The target is a phosphotransferase system EIIB component type 2/3 domain-containing protein from Chloroflexota.

Target sequence: MGKLIVVACGAGINTSTIAEDSIRERMAKEGFTDVEVKRILMADIEGYLTRTDLVMIVSMMKIFRTFDVPVIQGMPFLIGSQTEKDVLLDKIVDVVKKV

Starting minibinder sequence: DSKMRFRLELLRDYLRMIRESGLRDYEREFRRVFREFERVYYRFVGEGGTDRDLERELLRLYAEGELIAARVLDAVIARARNQ

A model of the two together, with the target as the first chain:
């Protein structure tokens, strides 16, 4: 069964490609061949919540509500140190492993 | 359906984000759009959630709010990179 990570961002921001690429690179490095990373708009999140293959949301806009899957704040991909980025990637790896 | 409620909830989150940013001019601009979206939203729901003109207005206001929130994010990124 495939695993879907969505990277959600606002319409006027091209910042999700950085997060998207970083996550894909780490998934490949870990040998996770069943993980798809998809960039979506923030308003599209609701339509993805019913998907059984959705394992997490990485949000480039700060959101405070909770969902049935983990939500990770993606700002460190844009402005964080490599250490902060690695911490975030480690959390993502942990989520993928537990499904 | 729940699509407009989800947009209202997103705008509430964006308002919190913008308030936390300390960018008061952006916050004032966003609150104006948010109050109008909220007003139209409750009218839309109260009239049965089927009025196409109200739906189009909600989509327009949401798009305006999302653009303001995106500009706030850009400003926060620029501020962090200049420190």
């Amino acid at each position: 069964m495939g695993k879907l990570i969505v990277v959600a961002c606002g319409a006027g921001i091209n910042t999700s490609t950085i997060a998207e690429d970083s996550i894909r690179e780490r998934m490949a490095k870990e040998g996770f061949t069943d993980v798809e990373v998809k960039r979506i708009l923030m308003a599209d999140i609701e339509g993805y919540l019913t998907r059984t293959d959705l394992v997490m949301i990485v949000s480039m806009m700060k959101i405070f509500r909770t969902f049935d899957v983990p939500v990770i704040q993606g700002m460190p991909f844009l402005i964080g140190s490599q250490t902060e980025k690695d911490v975030l990637l480690d959390k993502i790896v942990d989520v993928v492993k537990k499904v | 359906d729940s699509k407009m409620r989800f947009r209202l909830e997103l705008l509430r989150d964006y308002l919190r984000m913008i308030r936390e940013s300390g960018l008061r001019d952006y916050e004032r601009e966003f609150r104006r759009v948010f109050r109008e979206f909220e007003r139209v939203y409750y009218r839309f729901v109260g009239e049965g959630g089927t009025d196409r003109d109200l739906e189009r207005e909600l989509l327009r206001l949401y798009a305006e709010g999302e653009l303001i929130a995106a500009r706030v994010l850009d400003a926060v990124i620029a501020r962090a990179r200049n420190q």

All structures and binding outcomes here are computed predictions, and none has been tested by experiment.

Round 1 puts glutamine in place of the binder's Arg16, a first-helix residue resting against the target's Phe64. The variant ranks better and becomes the incumbent, the design on which the next round builds. Gln16 keeps the Phe64 contact, and the binder's Ile77 now also reaches the target's Leu78. Shedding a positive charge near the target's Lys62 and Arg65 may help.

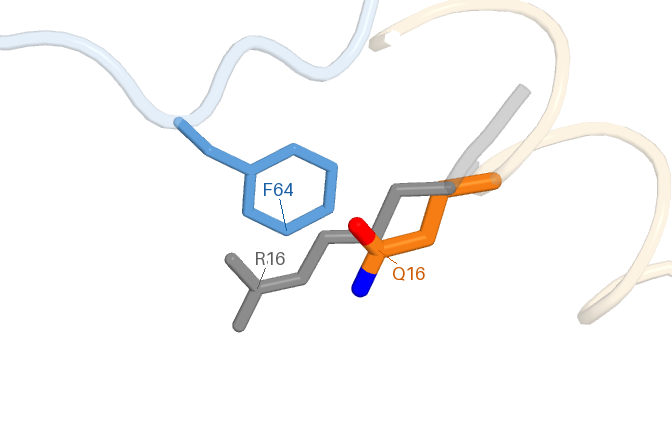
Glutamine in place of Arg16 beside the target's Phe64, with the old side chain gray, the new one orange and target residues blue. In every panel, a dashed line is a polar contact in that particular model; the text counts only contacts that most of the models share.

Round 2 tests serine in place of Leu10, which packs from the first helix against the target's Met42 and Ala43. Predicted affinity falls sharply, and the substitution is dropped. No reliable bound arrangement emerges, probably because a small polar side chain leaves this hydrophobic patch uncovered.

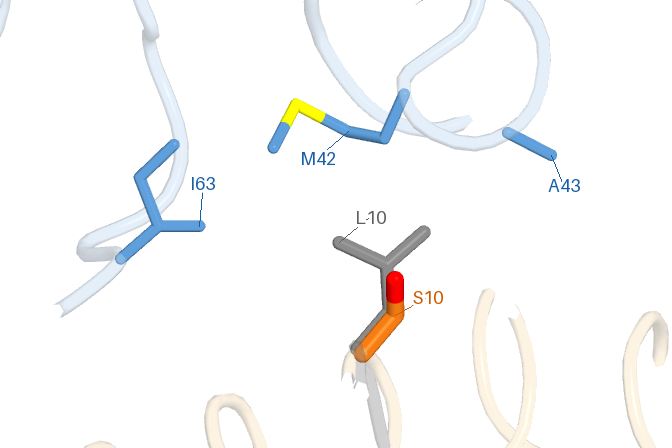
Serine in place of Leu10, overlaid on the incumbent's pose, with the target's Met42, Ala43 and Ile63.

In round 3, leucine in place of Ile77 alters a third-helix residue that touches the target's Leu78 and Ile79. This design ranks worse than the incumbent. Leu77 holds on to Leu78 but loses Ile79, suggesting that the branching of the side chain matters even when size and hydrophobicity are unchanged.

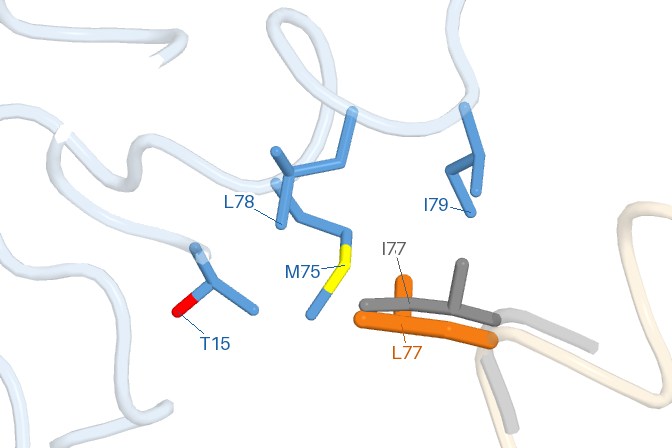
Leucine in place of Ile77, near the target's Met75, Leu78 and Ile79.

Round 4 introduces tyrosine in place of Phe6, whose ring lies among the target's Ala43, Ile45, Glu46, Arg65 and Phe67. The substitution is computed to be strongly unfavorable and is not kept. The binder's placement becomes uncertain. Since tyrosine adds only a hydroxyl, the site likely lacks either the room or a hydrogen-bond partner for it.

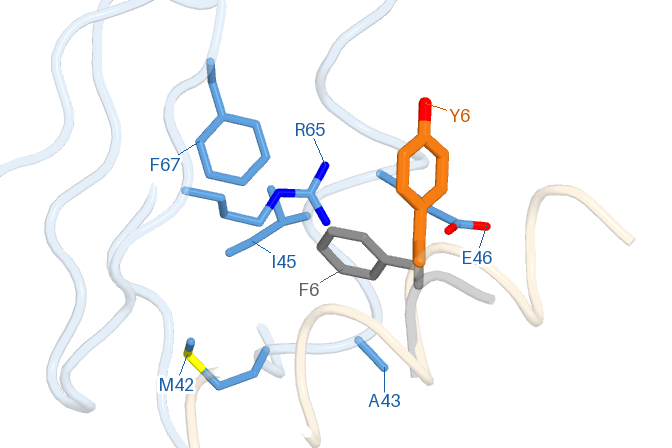
Tyrosine in place of Phe6, among the target's Ala43, Ile45, Glu46, Arg65 and Phe67.

Round 5 moves to the binder's second helix, with arginine in place of Tyr42, which has no consistent contact with the target. Predicted affinity is essentially unchanged, and the incumbent stays. Arg42 also remains clear of the target, which probably explains why such different chemistry is tolerated.

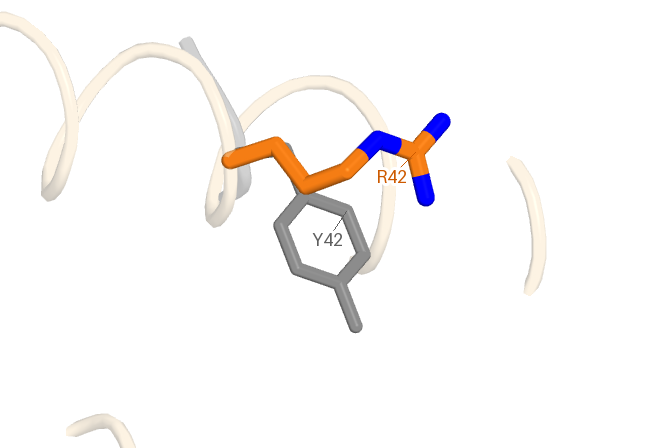
Arginine in place of the binder's Tyr42, with no target residue close enough to show.

Round 6 places phenylalanine in place of Leu73, a third-helix neighbor of the target's Met75. The variant ranks about level with the incumbent and is not adopted. The ring touches the target's Met60, Met61, Met75 and Leu78, while the binder's Ile77 gains the target's Met75 and its Tyr14 loses the target's Met42. Broader hydrophobic contact here apparently brings no net benefit.

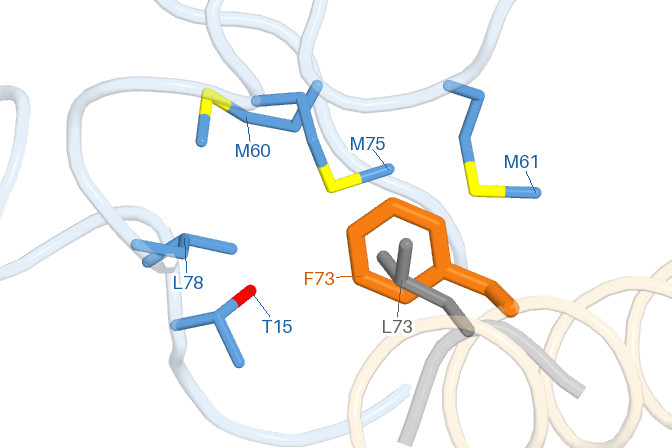
Phenylalanine in place of Leu73, with the target's Met60, Met61, Met75 and Leu78.

Round 7 tries lysine in place of Glu20, the first-helix residue that forms a salt bridge with the target's Lys62. The variant is predicted to bind far more weakly and is set aside. It has no dependable pose, plausibly because the charge reversal turns an attraction to Lys62 into a repulsion.

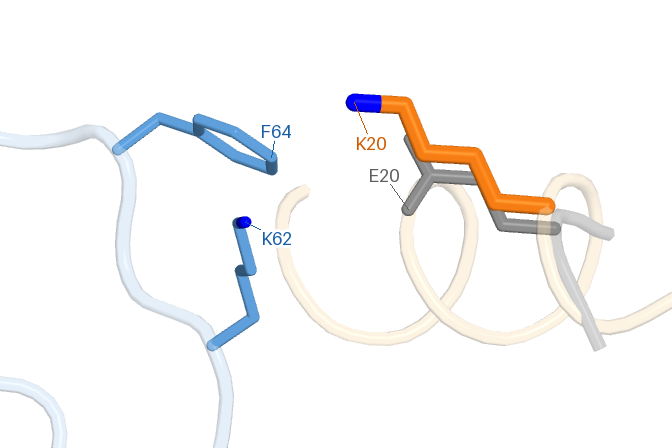
Lysine in place of Glu20, near the target's Lys62 and Phe64.

Round 8 combines tryptophan in place of Glu9, tyrosine in place of Asp13, leucine in place of Tyr14 and aspartate in place of Met17, all in the first helix. Both acids form salt bridges with the target's Arg65, and Asp13 also touches Ile63 and hydrogen-bonds to the Phe64 backbone. Tyr14 contacts the target's Met42 and Met61, and Met17 its Met61 and Lys62. The set ranks much worse and is discarded. No credible complex is obtained. Disrupting both polar and nonpolar contacts along the target's loop is a likely cause, but no single substitution can be blamed.

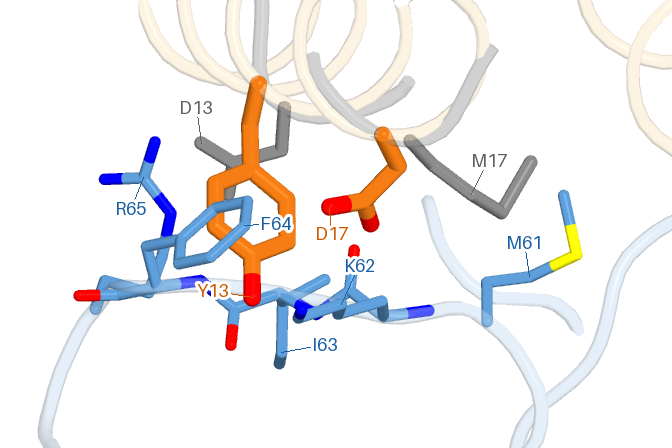
Tyrosine in place of Asp13 and aspartate in place of Met17, overlaid on the incumbent's pose, with the target's loop from Met61 to Arg65.

Round 9 examines histidine in place of Glu9, which engages the target's Arg65 through packing, a salt bridge and a backbone hydrogen bond. Predicted affinity falls, so the incumbent stands. His9 retains only the packing. It may be that histidine gives up the polar interactions without fitting Arg65 well enough to compensate.

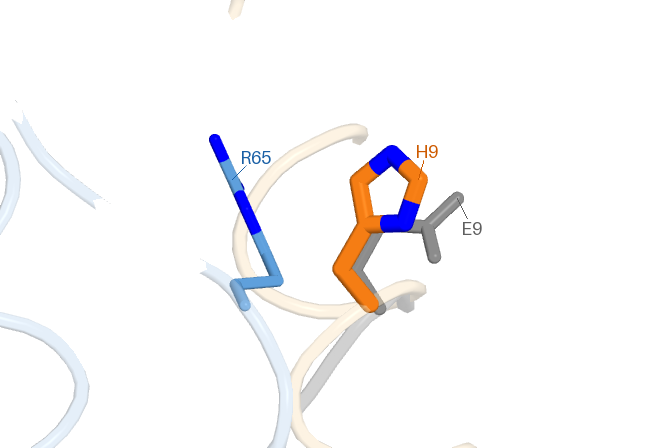
Histidine in place of Glu9, beside the target's Arg65.

Round 10 returns to the contact with the target's Met42 and Ala43, using phenylalanine in place of Leu10. This is computed to be highly unfavorable, and leucine stays. The variant cannot be placed on the target with confidence. Taken with the serine result, this suggests a site that needs hydrophobic filling but cannot accommodate an aromatic ring.

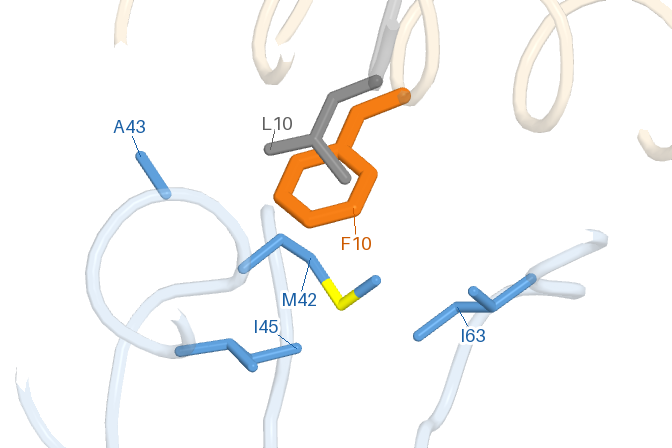
Phenylalanine in place of Leu10, with the target's Met42, Ala43, Ile45 and Ile63.

In round 11, aspartate in place of Ala63 changes a third-helix position with no stable target contact. The design ranks worse and is not retained. Asp63 makes no lasting contact either, although the binder's Tyr14 loses the target's Met42. That loss also occurred without penalty in round 6, so the contacts leave this result unexplained.

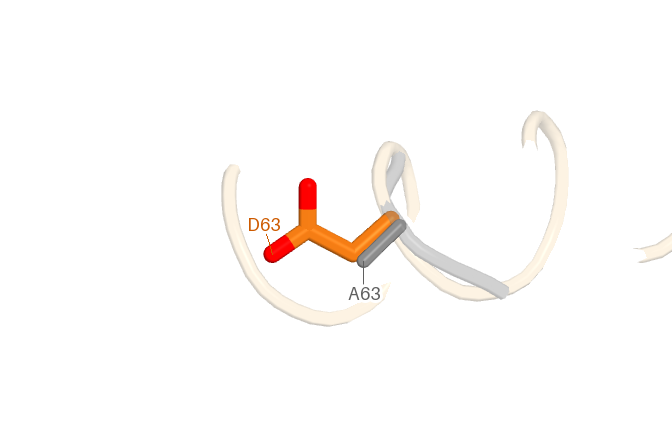
Aspartate in place of the binder's Ala63, with no target residue within drawing range.

Round 12 puts isoleucine in place of Tyr14, whose ring sits against the target's Met42 and Met61. Predicted affinity falls steeply, leaving the incumbent unchanged. No well-defined binding mode remains. A shorter, beta-branched side chain probably cannot reproduce the broad surface that tyrosine offers to methionine.

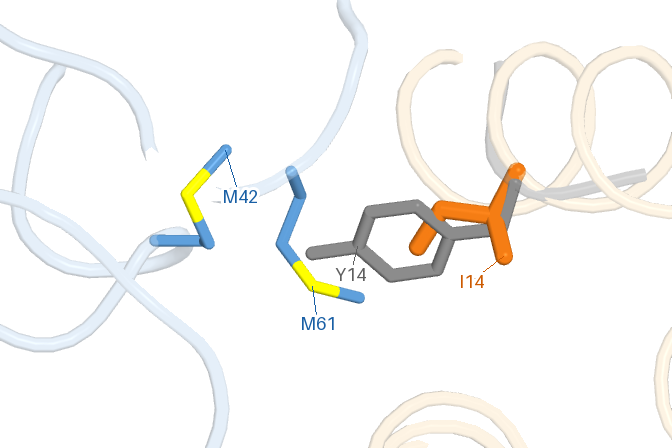
Isoleucine in place of Tyr14, overlaid on the incumbent's pose, with the target's Met42 and Met61.

Round 13 brings together isoleucine in place of Phe6, glutamate in place of Tyr14, phenylalanine in place of Glu66 and methionine in place of Ile77. On the target, Phe6 occupies the site around Ile45 and Phe67, Tyr14 meets Met42 and Met61, Glu66 touches Gly10, and Ile77 lies on Leu78 and Ile79. The combination is predicted to bind much more weakly and is abandoned. Its pose is unresolved. Positions 6, 14 and 77 have each proved sensitive alone, but these particular substitutions cannot be judged separately.

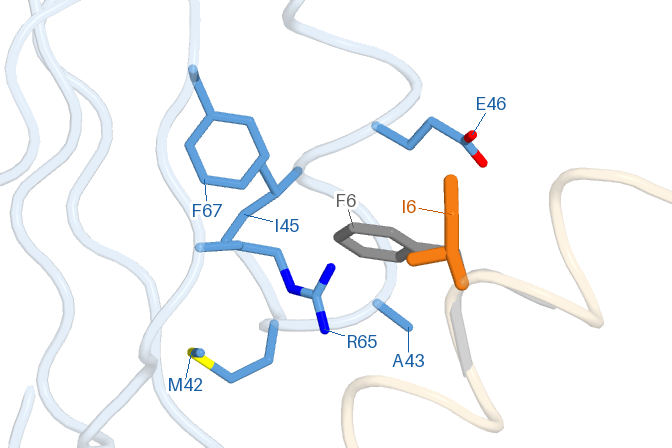
Isoleucine in place of Phe6, overlaid on the incumbent's pose, with the target's Ala43, Ile45, Glu46, Arg65 and Phe67.

Round 14 tests proline in place of Glu20, the salt-bridge partner of the target's Lys62. The variant ranks worse, and glutamate is kept. Pro20 has no persistent target contact and may also distort the end of the helix. The penalty is milder than with lysine, consistent with a lost attraction costing less than an added repulsion.

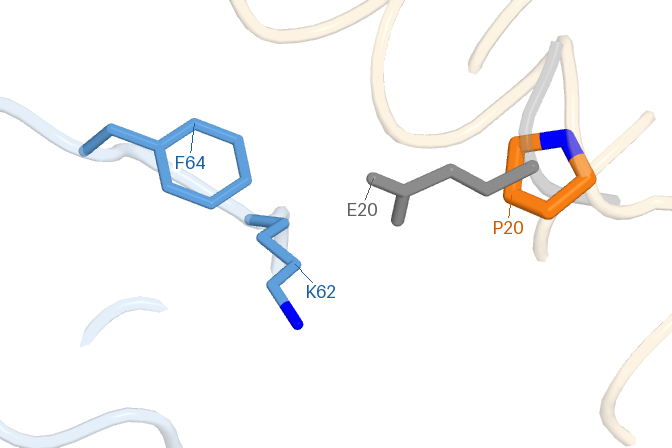
Proline in place of Glu20, near the target's Lys62 and Phe64.

Round 15 combines serine in place of Asp1, leucine in place of Glu9, methionine in place of Tyr14 and aspartate in place of Ala63. Asp1 and Ala63 make no regular target contact, whereas Glu9 pairs with the target's Arg65 and Tyr14 touches its Met42 and Met61. The group is computed to be unfavorable and goes no further. Leu9 only packs against Arg65, Met14 keeps just Met61, and Ser1 and Asp63 stay off the target. Asp63 was detrimental alone and may account for some of the decline.

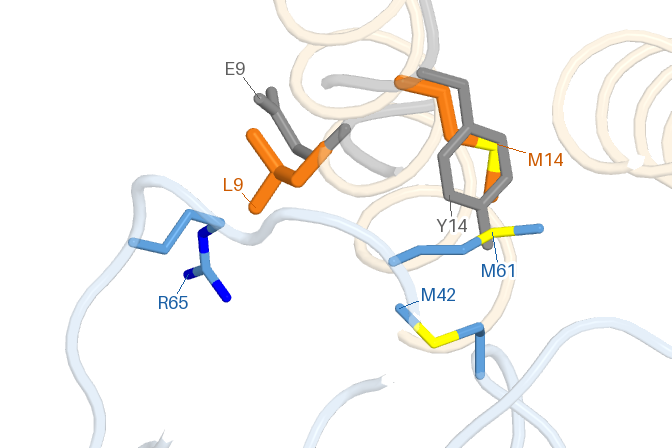
Leucine in place of Glu9 and methionine in place of Tyr14, with the target's Met42, Met61 and Arg65.

Round 16 introduces glutamine in place of Leu73, which contacts the target's Met75. Predicted affinity rises sharply, and this design becomes the incumbent. The binder's Gln73 hydrogen-bonds to the backbone of the target's Met60 and Lys62 while packing against Met61 and Met75. Elsewhere, the binder's Asp13 gains a hydrogen bond to the Arg65 backbone, Ile77 trades Leu78 for Met75, Leu10 loses Ala43 and Tyr14 loses Met42. The amide likely succeeds by satisfying backbone groups that neither leucine nor phenylalanine can bond to.

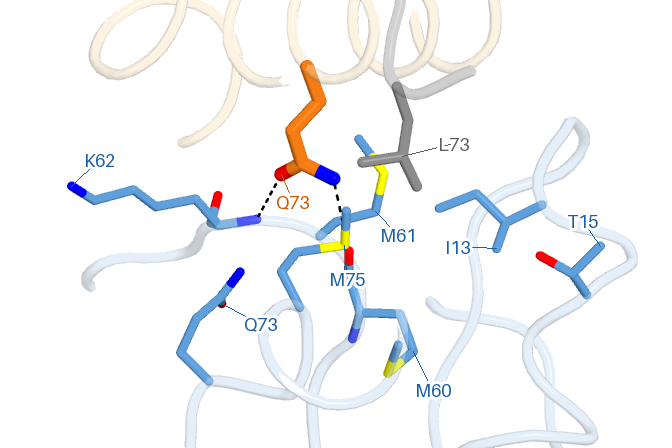
Glutamine in place of the binder's Leu73, with the target's Met60, Met61, Lys62 and Met75.

Round 17 makes four substitutions: leucine in place of Glu9, phenylalanine in place of Leu23, arginine in place of Glu57 and valine in place of Ala70. Glu9 forms a salt bridge with the target's Arg65, Ala70 only grazes the target's Met61, and the other two have no sustained target contact. The design is predicted to bind more tightly and takes over as the incumbent.

Val70 packs against the target's Gly10 and Met61, Leu9 lies along Arg65 with a backbone hydrogen bond, and Phe23 and Arg57 remain off the interface. The binder's Asp13 exchanges its bond to the Arg65 backbone for a salt bridge, and Leu10 regains Ala43, while Ser2 loses its hydrogen bond to Glu46 and Phe6 loses Arg65. Valine may fill a small gap, and Asp13 may make the charge at position 9 dispensable, but no substitution can be credited individually.

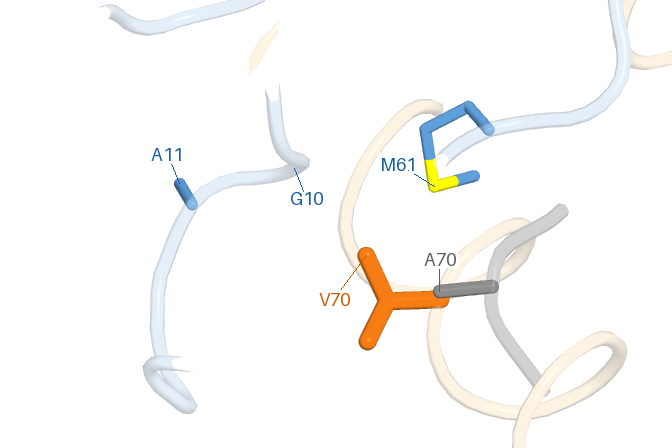
Valine in place of Ala70, with the target's Gly10, Ala11 and Met61.

Round 18 tries proline in place of Glu66, which touches the target's Gly10 and hydrogen-bonds to the Ala11 backbone. The variant ranks far worse and is rejected. No trustworthy pose is found. Proline cannot supply the side-chain hydrogen bond and probably also disrupts the third helix.

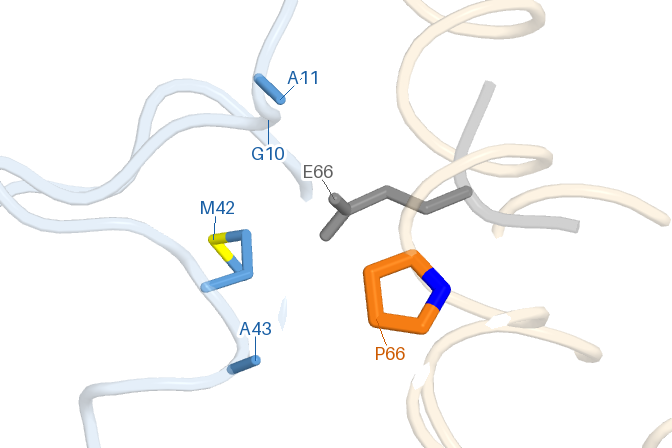
Proline in place of Glu66, with the target's Gly10, Ala11, Met42 and Ala43.

The best design overall comes from round 17 and carries Leu9, Gln16, Phe23, Arg57, Val70 and Gln73 as its substitutions. It ranks far better than the starting design, and its interface is predicted with confidence.

Final sequence: DSKMRFRLLLLRDYLQMIRESGFRDYEREFRRVFREFERVYYRFVGEGGTDRDLERRLLRLYAEGELIAVRVQDAVIARARNQ

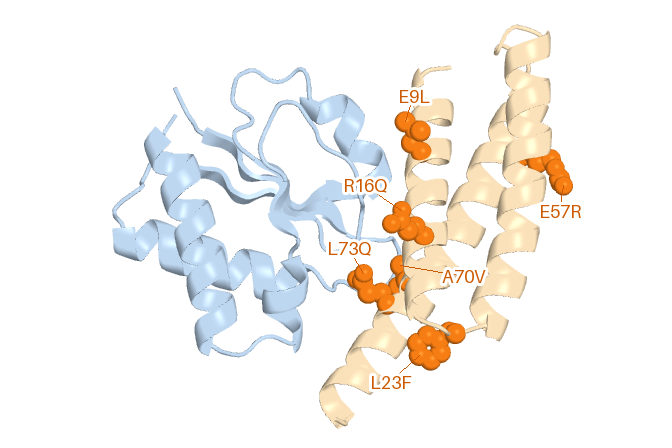
The final complex, with the target pale blue, the binder pale orange and the side chains that differ from the start as orange spheres.

For this target, the predictions favor closely fitted hydrophobic side chains combined with polar groups that reach loop backbone. On the binder's first helix, they favor Phe6 against the target's Ile45 and Phe67, Leu10 against Met42 and Ala43, and Tyr14 against Met61. The target's Lys62 and Arg65 suit acidic partners, supplied by the binder's Glu20 and Asp13, with neutral Gln16 beside the target's Phe64. On the third helix, the largest single computed gain comes from an amide at position 73 bonding to the target's Met60 and Lys62 backbone. The binder's Glu66 anchors the Gly10–Ala11 loop, and Ile77 covers the target's Ile79. Leu9 and Val70 are supported only as part of a group.

The predictions argue against an added hydroxyl at binder position 6, a small polar or aromatic residue at 10, isoleucine at 14, positive charge at 20 and proline at 20 or 66. Histidine at 9, aspartate at 63 and leucine at 77 carry smaller penalties, and extra hydrophobic bulk at 73 offers no computed advantage.